The target is H6P80_02300, a small protein of the UPF0235 family from Sphingomonadales. The site spans a helix near its N terminus, the loop that follows, and neighboring segments from further along the chain.

Target sequence: MSDGGKRRRAEAGASEIAALIGVDGRLRLRVTPHAKRDRLTVERDAPGGPRLRVWVIAVPEDGKANKAVVKLLAKALGKPKSALTIERGLTSRDKTIHIAGG

Starting nanobody: QVQLQESGGGLVQAGGSLRLSCAASGTTSTIFNMGWYRQAPGKERELVAGISPDGSTYYADSVKSRFTISRDNAKNTVYLQMNSLKPEDTAVYYCAAKAFYRGLRRYWGQGTQVTVSS

The predicted pose of the binder on its target:
Amino acid sequence: MSDGGKRRRAEAGASEIAALIGVDGRLRLRVTPHAKRDRLTVERDAPGGPRLRVWVIAVPEDGKANKAVVKLLAKALGKPKSALTIERGLTSRDKTIHIAGG
Amino acid sequence: QVQLQESGGGLVQAGGSLRLSCAASGTTSTIFNMGWYRQAPGKERELVAGISPDGSTYYADSVKSRFTISRDNAKNTVYLQMNSLKPEDTAVYYCAAKAFYRGLRRYWGQGTQVTVSS
Repeated sequence: MSDGGKRRRAEAGASEIAALIGVDGRLRLRVTPHAKRDRLTVERDAPGGPRLRVWVIAVPEDGKANKAVVKLLAKALGKPKSALTIERGLTSRDKTIHIAGG
Repeated sequence: QVQLQESGGGLVQAGGSLRLSCAASGTTSTIFNMGWYRQAPGKERELVAGISPDGSTYYADSVKSRFTISRDNAKNTVYLQMNSLKPEDTAVYYCAAKAFYRGLRRYWGQGTQVTVSS
């Protein structure tokens, strides 16, 4: 067992993220680019239901934030980046990602 | 590693009913979404019904109102009640489950044949 017993309470673990993925393979996100550090948290009381909050250091320009979001989420789920596709919200902070292969 | 055991398939007359079961075992990992896919000869495997850990469900349009998916989390078992069966429901039905084993993966059962005769 990894020494993770003192994790920050706001950060989402792999199991919490996986639980937010719908049966159709889709995951709702709210993204904050240009953040102080990369972070993932579950927002349970969000409009429209629970979603994942994602902070990335990357700036929003030229798809940099989108690439950072995909990289961070792929790592958290143990999946290749190619399994993740942003289906909605390419230019919006509110995004829907489809996760292929389950 | 997750193992899925399906049961309940068979031959049934059109208009009849069958209840499929799928039990998941062999894991220390949390099991997330579970569901049923089907594959008829010469066709691609398609998602029929799914259920999340919180009980949210999905149904393909072709089976809505006729099929009901349910889940017993204590037993890690998913059920598919199939009513008003039609010959076009004939297929091999596969249970699927998502779990962590070296990443988030979907696991499959061996399949159970459902044959609906007219």

Both chains are numbered sequentially, without an antibody numbering scheme. Every structure and binding outcome here comes from a prediction model, and none has been measured experimentally.

At the start, binder F32 and N33 in CDR1 meet the target's helix and the following loop, respectively. Binder Y58 in CDR2 also lies against that loop, while F100 and L104 in CDR3 reach both the helix and target L77.

Problem: Binder G50 in CDR2 grazes target V23. Binder L104 rests on target A18 and hydrogen-bonds through its backbone to target L77 and K79. What do G50L and L104Y do?

Solution: Predicted affinity decreases relative to the start, which is retained. The model cannot place this mutant reliably. Both substitutions add bulk, so crowding is possible, but no contacts can confirm it.

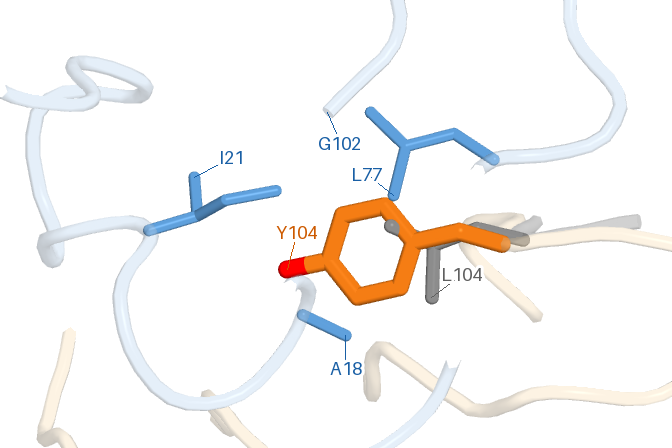
L104Y near target A18, I21, L77 and G102, with the old side chain gray, the new one orange and target residues blue. Only one of the repeated predictions is pictured each time, with dashes for its possible hydrogen bonds; the text follows the consensus of the predictions, so the two can differ.

Problem: Binder F32 covers target S15, A18 and A19, while K98 in CDR3 only brushes target I21, G22 and G25. How does the mutant with F32L and K98N fare?

Solution: The calculation strongly favors it, and both substitutions carry forward. L32 keeps target A18 and A19, and N98 hydrogen-bonds to the backbone of target I21 and G22 while touching V23. Binder N33 trades its contact with target V23 for G22 and gains a bond to the A19 backbone, and framework Y37 bonds to the target's V23 backbone. A short amide probably suits this exposed backbone better than a long lysine, though the credit cannot be divided.

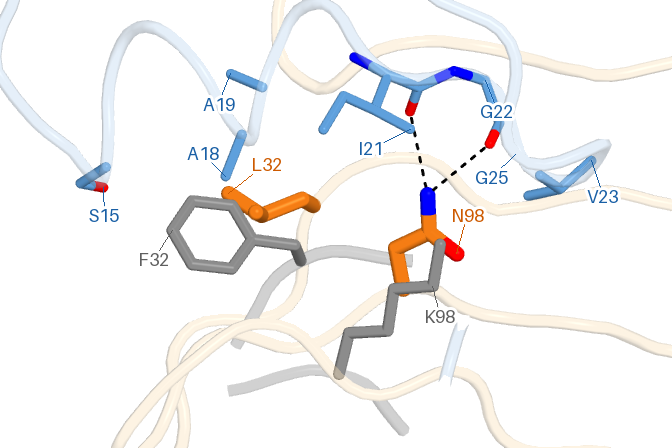
F32L and K98N with target S15, A18, A19, I21, G22 and V23.

Problem: Binder T57 in CDR2 makes no lasting contact, and F100 lies on target A14 and A18. What follows from T57A and F100L?

Solution: Predicted affinity increases, making this the best design so far. A57 stays clear of the target, while L100 contacts target S15 and A18. Leucine may fit these small helix residues better than a rigid ring, although an indirect effect of T57A remains possible.

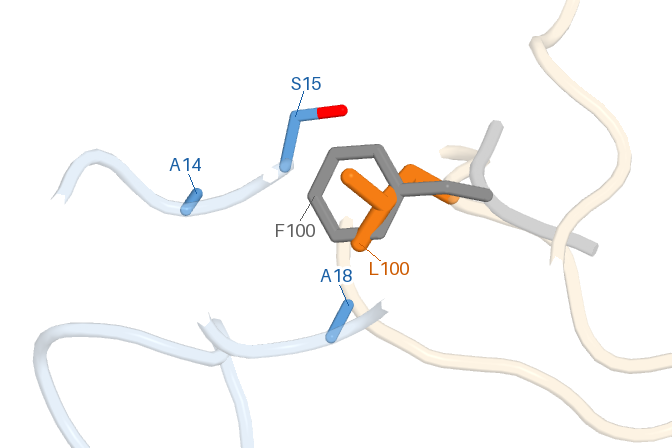
F100L beside target A14, S15 and A18.

Problem: Binder L32 sits on target A18 and A19. Binder L104 now touches target I21, with its backbone bonded to L77 and K79. What about L32I with L104Q?

Solution: This mutant is heavily disfavored and is dropped. The pose shifts: I32 moves to target L20, and Q104 bonds to the backbone of target A19 and I21, as binder N33 loses those same bonds. The links to target L77 and K79 also disappear. A polar glutamine may be pulling CDR3 away from a nonpolar site.

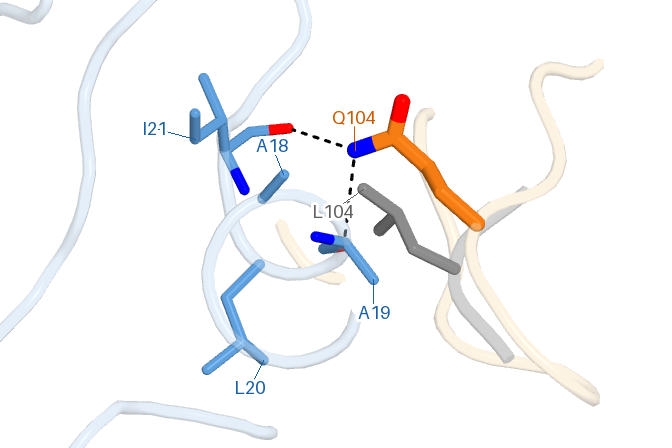
L104Q near target A18, A19, L20 and I21, with the old binder laid onto the new pose.

Problem: Binder M34 and G35 in CDR1 skim target V23, and L104 holds target I21, L77 and K79. How do M34K, G35N and L104K compare?

Solution: Predicted affinity falls sharply, with no trustworthy pose, so none is kept. Position 34 usually points into a nanobody's core, and 104 faces nonpolar target residues, so a lysine could be costly at either.

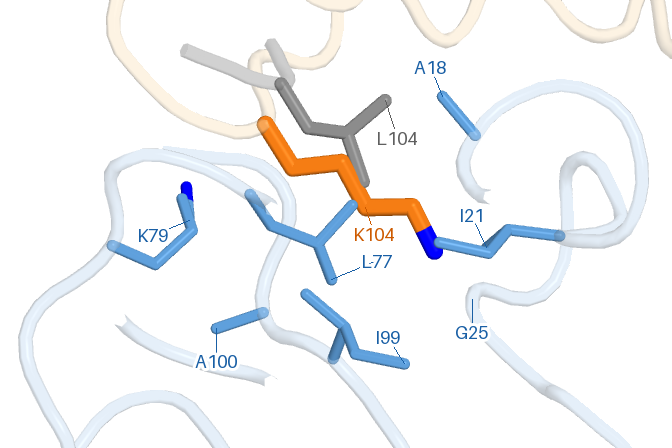
L104K laid onto the earlier design's pose, near target A18, I21, L77 and K79.

Problem: In CDR3, binder G103 grazes target L77 and G78. Binder R106 touches target V23 and G101 and hydrogen-bonds to the backbone of V23, I99 and G101. What happens with G103L and R106Y?

Solution: The calculation disfavors the pair by a wide margin. L103 only brushes target G78. Y106 lies against target G25, A100 and G101 and keeps the I99 bond, but those to V23 and G101 are gone, even as binder Y37 gains target D24. Tyrosine probably cannot bridge backbone segments as arginine does, and losing the glycine may strain CDR3.

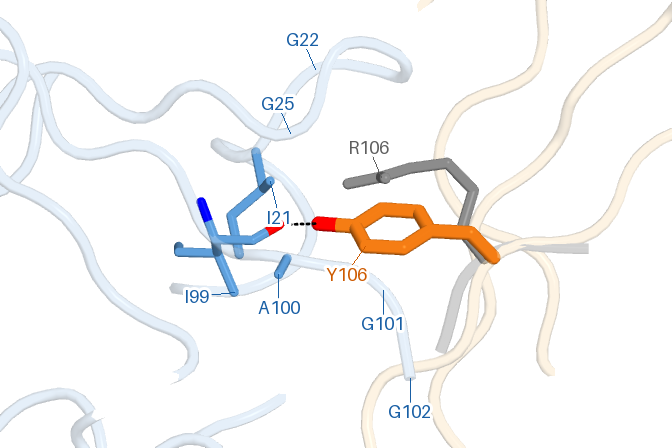
R106Y among target G25, I99, A100 and G101.

Problem: Binder L32 contacts target A18 and A19, S56 in CDR2 has no stable partner, and R105 in CDR3 skims target G101. What is the effect of L32V, S56G and R105K?

Solution: The mutant is favored and becomes the best design so far. V32 keeps both alanines, G56 stays off the target, and K105 grazes target G101 and G102. Binder P53 now reaches target A19, and L100 adds target A14. The smaller valine may let the helix settle closer, but no substitution is tested alone.

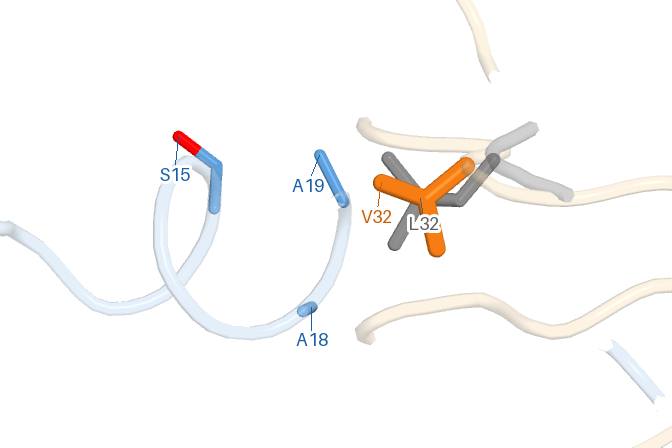
L32V beside target S15, A18 and A19.

Problem: Binder V32 rests on target A18 and A19, and L100 on target A14, S15 and A18. What do V32Y and L100V do?

Solution: Predicted affinity decreases greatly, and both are rejected. Y32 adds target S15, but V100 loses steady contact. Binder L104 loses its bond to target L77, and binder Y37 and Y58 slip off target V23 and G22. Valine may be too short at 100, while a ring at 32 may prop the helix away.

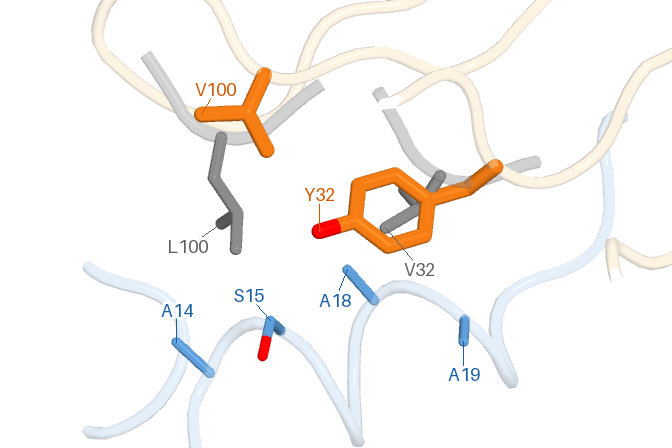
V32Y and L100V along target A14, S15, A18 and A19.

Problem: Binder N33 bonds to the backbone of target A19 and I21 and touches G22. Binder L104 lies against target I21 and L77. How do N33E and L104Y fare?

Solution: They are strongly disfavored. Y104 keeps its backbone bonds and spreads onto target K79 and I99, but E33 merely touches target V23, a contact that binder R106 loses. Glutamate cannot donate hydrogen bonds to backbone carbonyls as asparagine can, which may account for part of the decline.

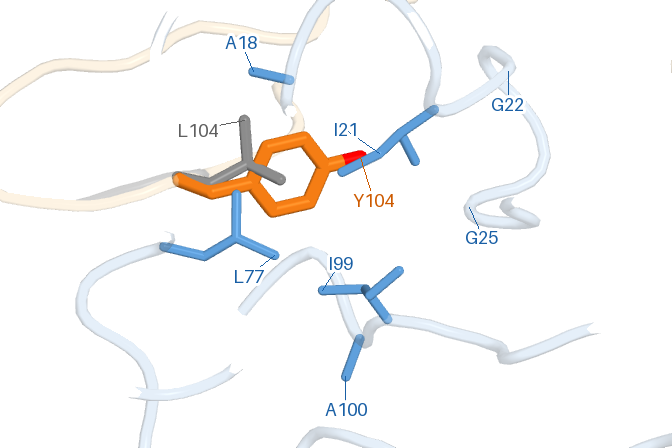
L104Y near target A18, I21, L77 and I99.

Problem: Binder Y58 touches target G22 and bonds to the V23 backbone, while R102 in CDR3 brushes target G78. What comes of Y58F and R102F?

Solution: A large drop in predicted affinity rules the mutant out. F102 still only brushes target G78, and F58 has no lasting contact. Binder N33 loses its bonds to target A19 and I21, and R106 slips off target V23. The tyrosine hydroxyl plausibly helps hold the target loop in register.

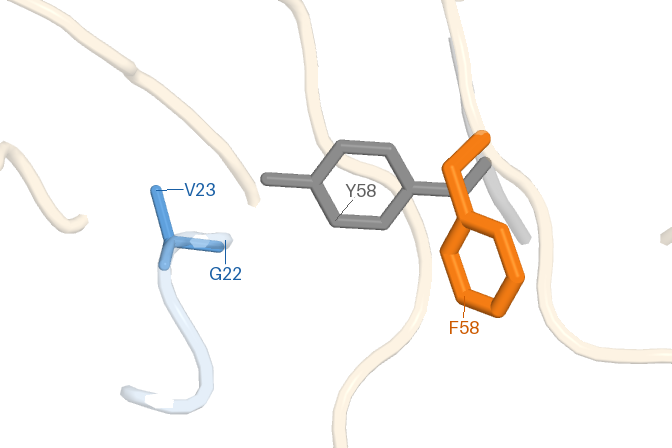
Y58F beside target G22 and V23.

Problem: Binder Y58 holds target G22 and V23, and L104 holds target I21, L77 and K79. What if they are changed by Y58L and L104M?

Solution: The calculation weighs heavily against this mutant and finds no dependable pose. Leucine also lacks the hydroxyl at 58, and flexible methionine may fit less snugly at 104, but there are no contacts to settle the matter.

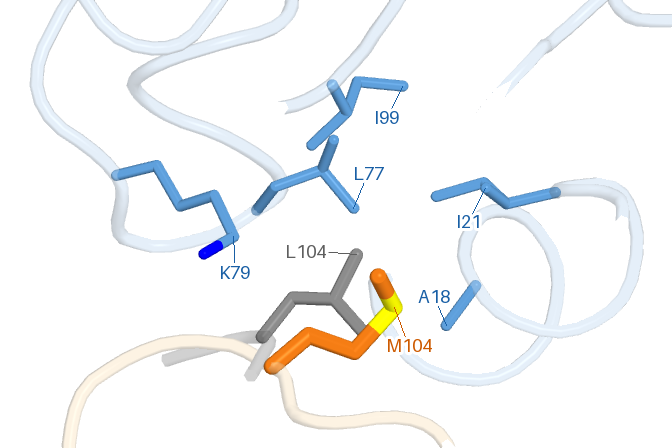
L104M near target A18, I21, L77, K79 and I99.

Problem: Binder M34 and A96, the latter at the base of CDR3, graze target V23, and L100 lies on target A14, S15 and A18. What do M34Y, A96Y and L100Y bring?

Solution: Predicted affinity decreases steeply, and the placement is unreliable. These large rings could crowd either the nanobody's own fold or the target helix.

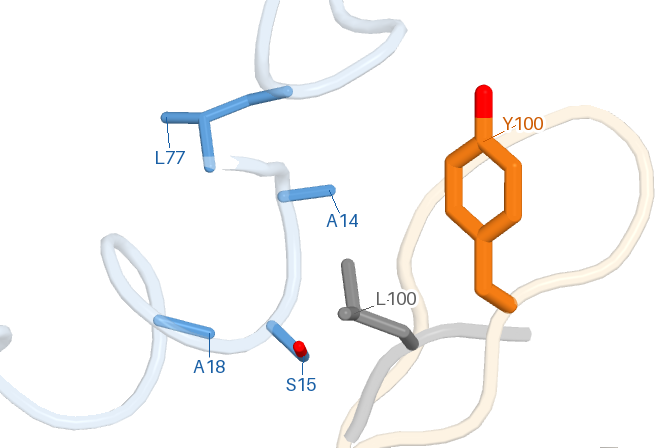
L100Y near target A14, S15, A18 and L77.

Problem: Binder P53 in CDR2 touches target A19, and L100 touches target A14, S15 and A18. How does P53I with L100V compare?

Solution: It is far less favored, with no credible pose. Valine may again fall short of the helix, and removing proline may loosen CDR2.

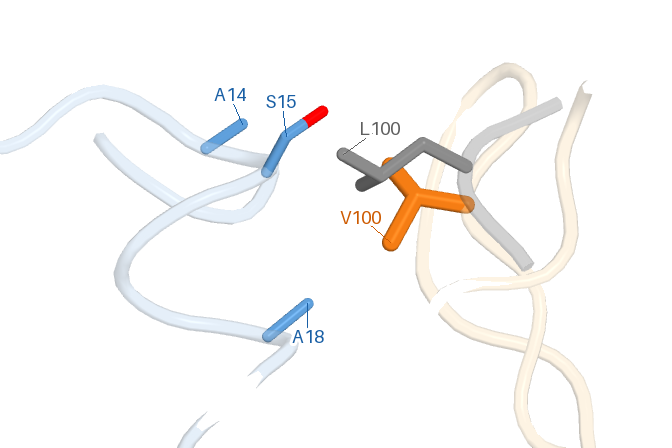
L100V beside target A14, S15 and A18.

Problem: Binder G35 skims target V23, and L104 contacts target I21, L77 and K79. What results from G35V and L104Y?

Solution: Predicted affinity is much lower, so neither is kept. V35 still only skims target V23, while Y104 extends to target A18, I99 and G102, bonding to the G102 backbone. The pose shifts, however: binder V32 and N33 lose target A19, and N33 slides toward target V23. The added bulk may gain contacts at the expense of CDR1's fit.

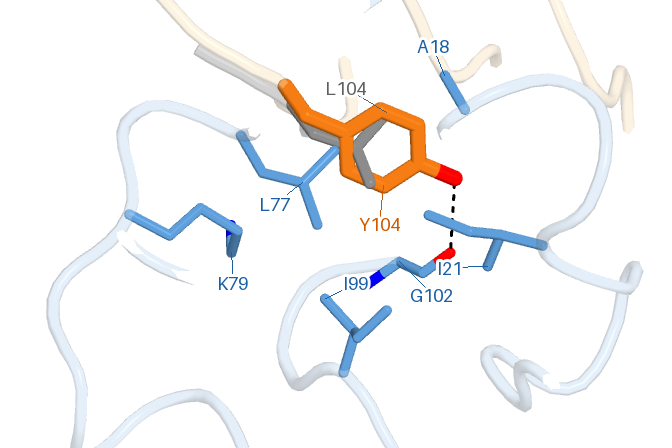
L104Y among target A18, I21, L77, K79, I99 and G102.

Problem: Binder Y58 bonds to the backbone of target V23, and N98 to that of target I21 and G22. What about Y58N and N98L?

Solution: The calculation strongly disfavors them. N58 makes no steady contact, and L98 touches target I21 and V23 without hydrogen bonds. Binder V32, N33 and R106 lose contact with target A19, G22 and V23, respectively. Asparagine is probably too short at 58, and leucine cannot satisfy the loop's polar backbone.

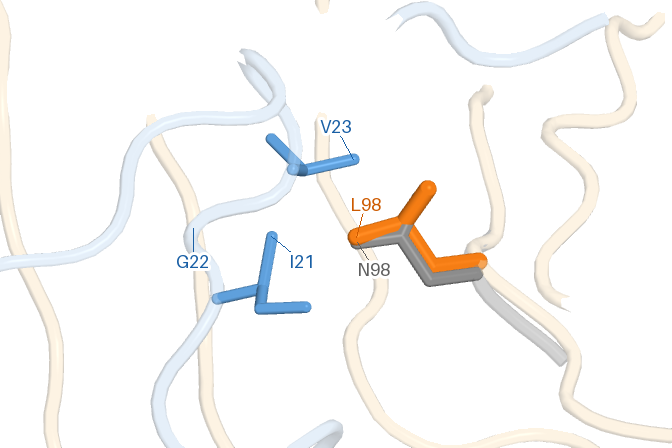
N98L beside target I21, G22 and V23.

Problem: Binder R102 grazes target G78, and R106 bonds to the backbone of target V23, I99 and G101. How do R102Y and R106F fare?

Solution: Predicted affinity again decreases greatly. Y102 has no stable partner, and F106 lies across target G25, I99, A100 and G101 with no hydrogen bonds. Binder N33 and Y37 gain target A18 and D24, but P53 loses target A19. Ring contacts seem a poor replacement for arginine's bonds.

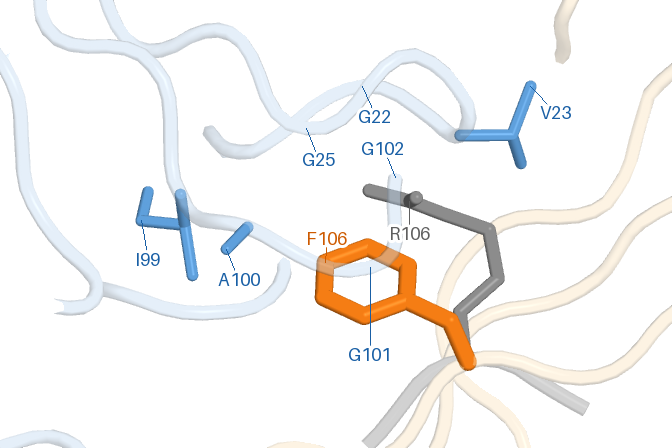
R106F among target G25, I99, A100 and G101.

Problem: Binder G35 brushes target V23, and D54 in CDR2 brushes target R44. What do G35P and D54W do?

Solution: The mutant is heavily disfavored and cannot be placed with confidence. Proline may distort the binder's strand, and tryptophan removes a charge near an arginine, but neither explanation can be checked against contacts.

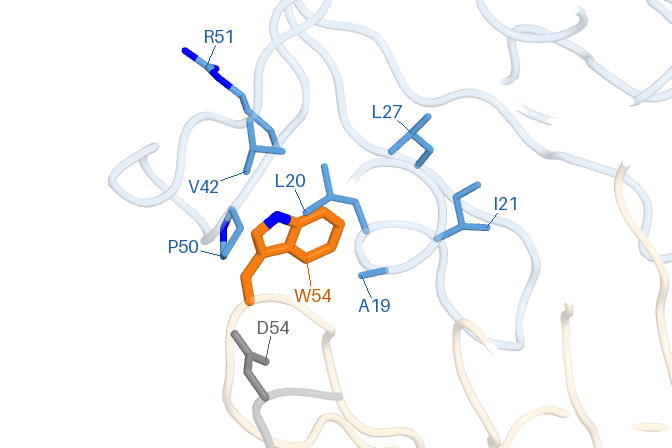
D54W laid onto the earlier design's pose, near target A19, L20, I21 and V42.

The best design overall carries F32V, S56G, T57A, K98N, F100L and R105K. The calculation favors it far above the start and models its interface with confidence.

Final sequence: QVQLQESGGGLVQAGGSLRLSCAASGTTSTIVNMGWYRQAPGKERELVAGISPDGGAYYADSVKSRFTISRDNAKNTVYLQMNSLKPEDTAVYYCAANALYRGLKRYWGQGTQVTVSS

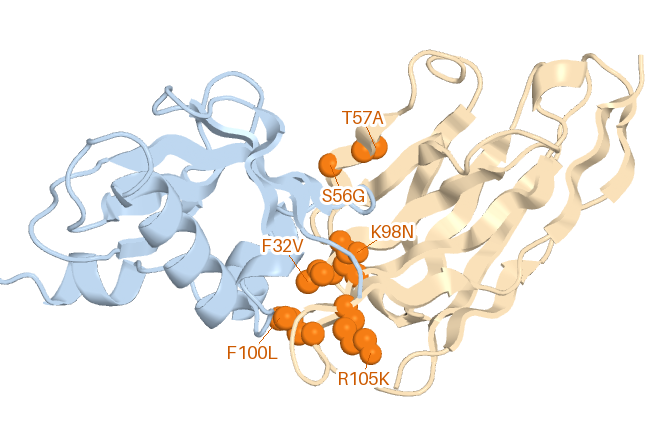
The final complex, with the target pale blue, the binder pale orange and side chains that differ from the start as orange spheres.

Since substitutions always come in groups, the lessons for single positions are inferences. Against the target helix at A14, S15, A18 and A19, the predictions favor compact nonpolar binder residues: V32, P53 and L100, the last long enough to reach. Along the exposed backbone from target A19 to V23, they favor hydrogen-bonding side chains: binder N33, N98, Y37 and Y58, with L47 resting on target D24. In CDR3, they favor L104 against target I21 and L77, its backbone bonded to L77 and K79, and R106 bridging target V23, I99 and G101.

The predictions argue against rings at binder positions 32, 100 and 106, any tested replacement of L104, loss of the hydrogen-bonding groups at 33, 58 and 98, and extra bulk or charge at 34 and 35. They favor modest side chains on the helix and well-placed hydrogen bonds to the target's backbone over larger side chains that simply touch more surface.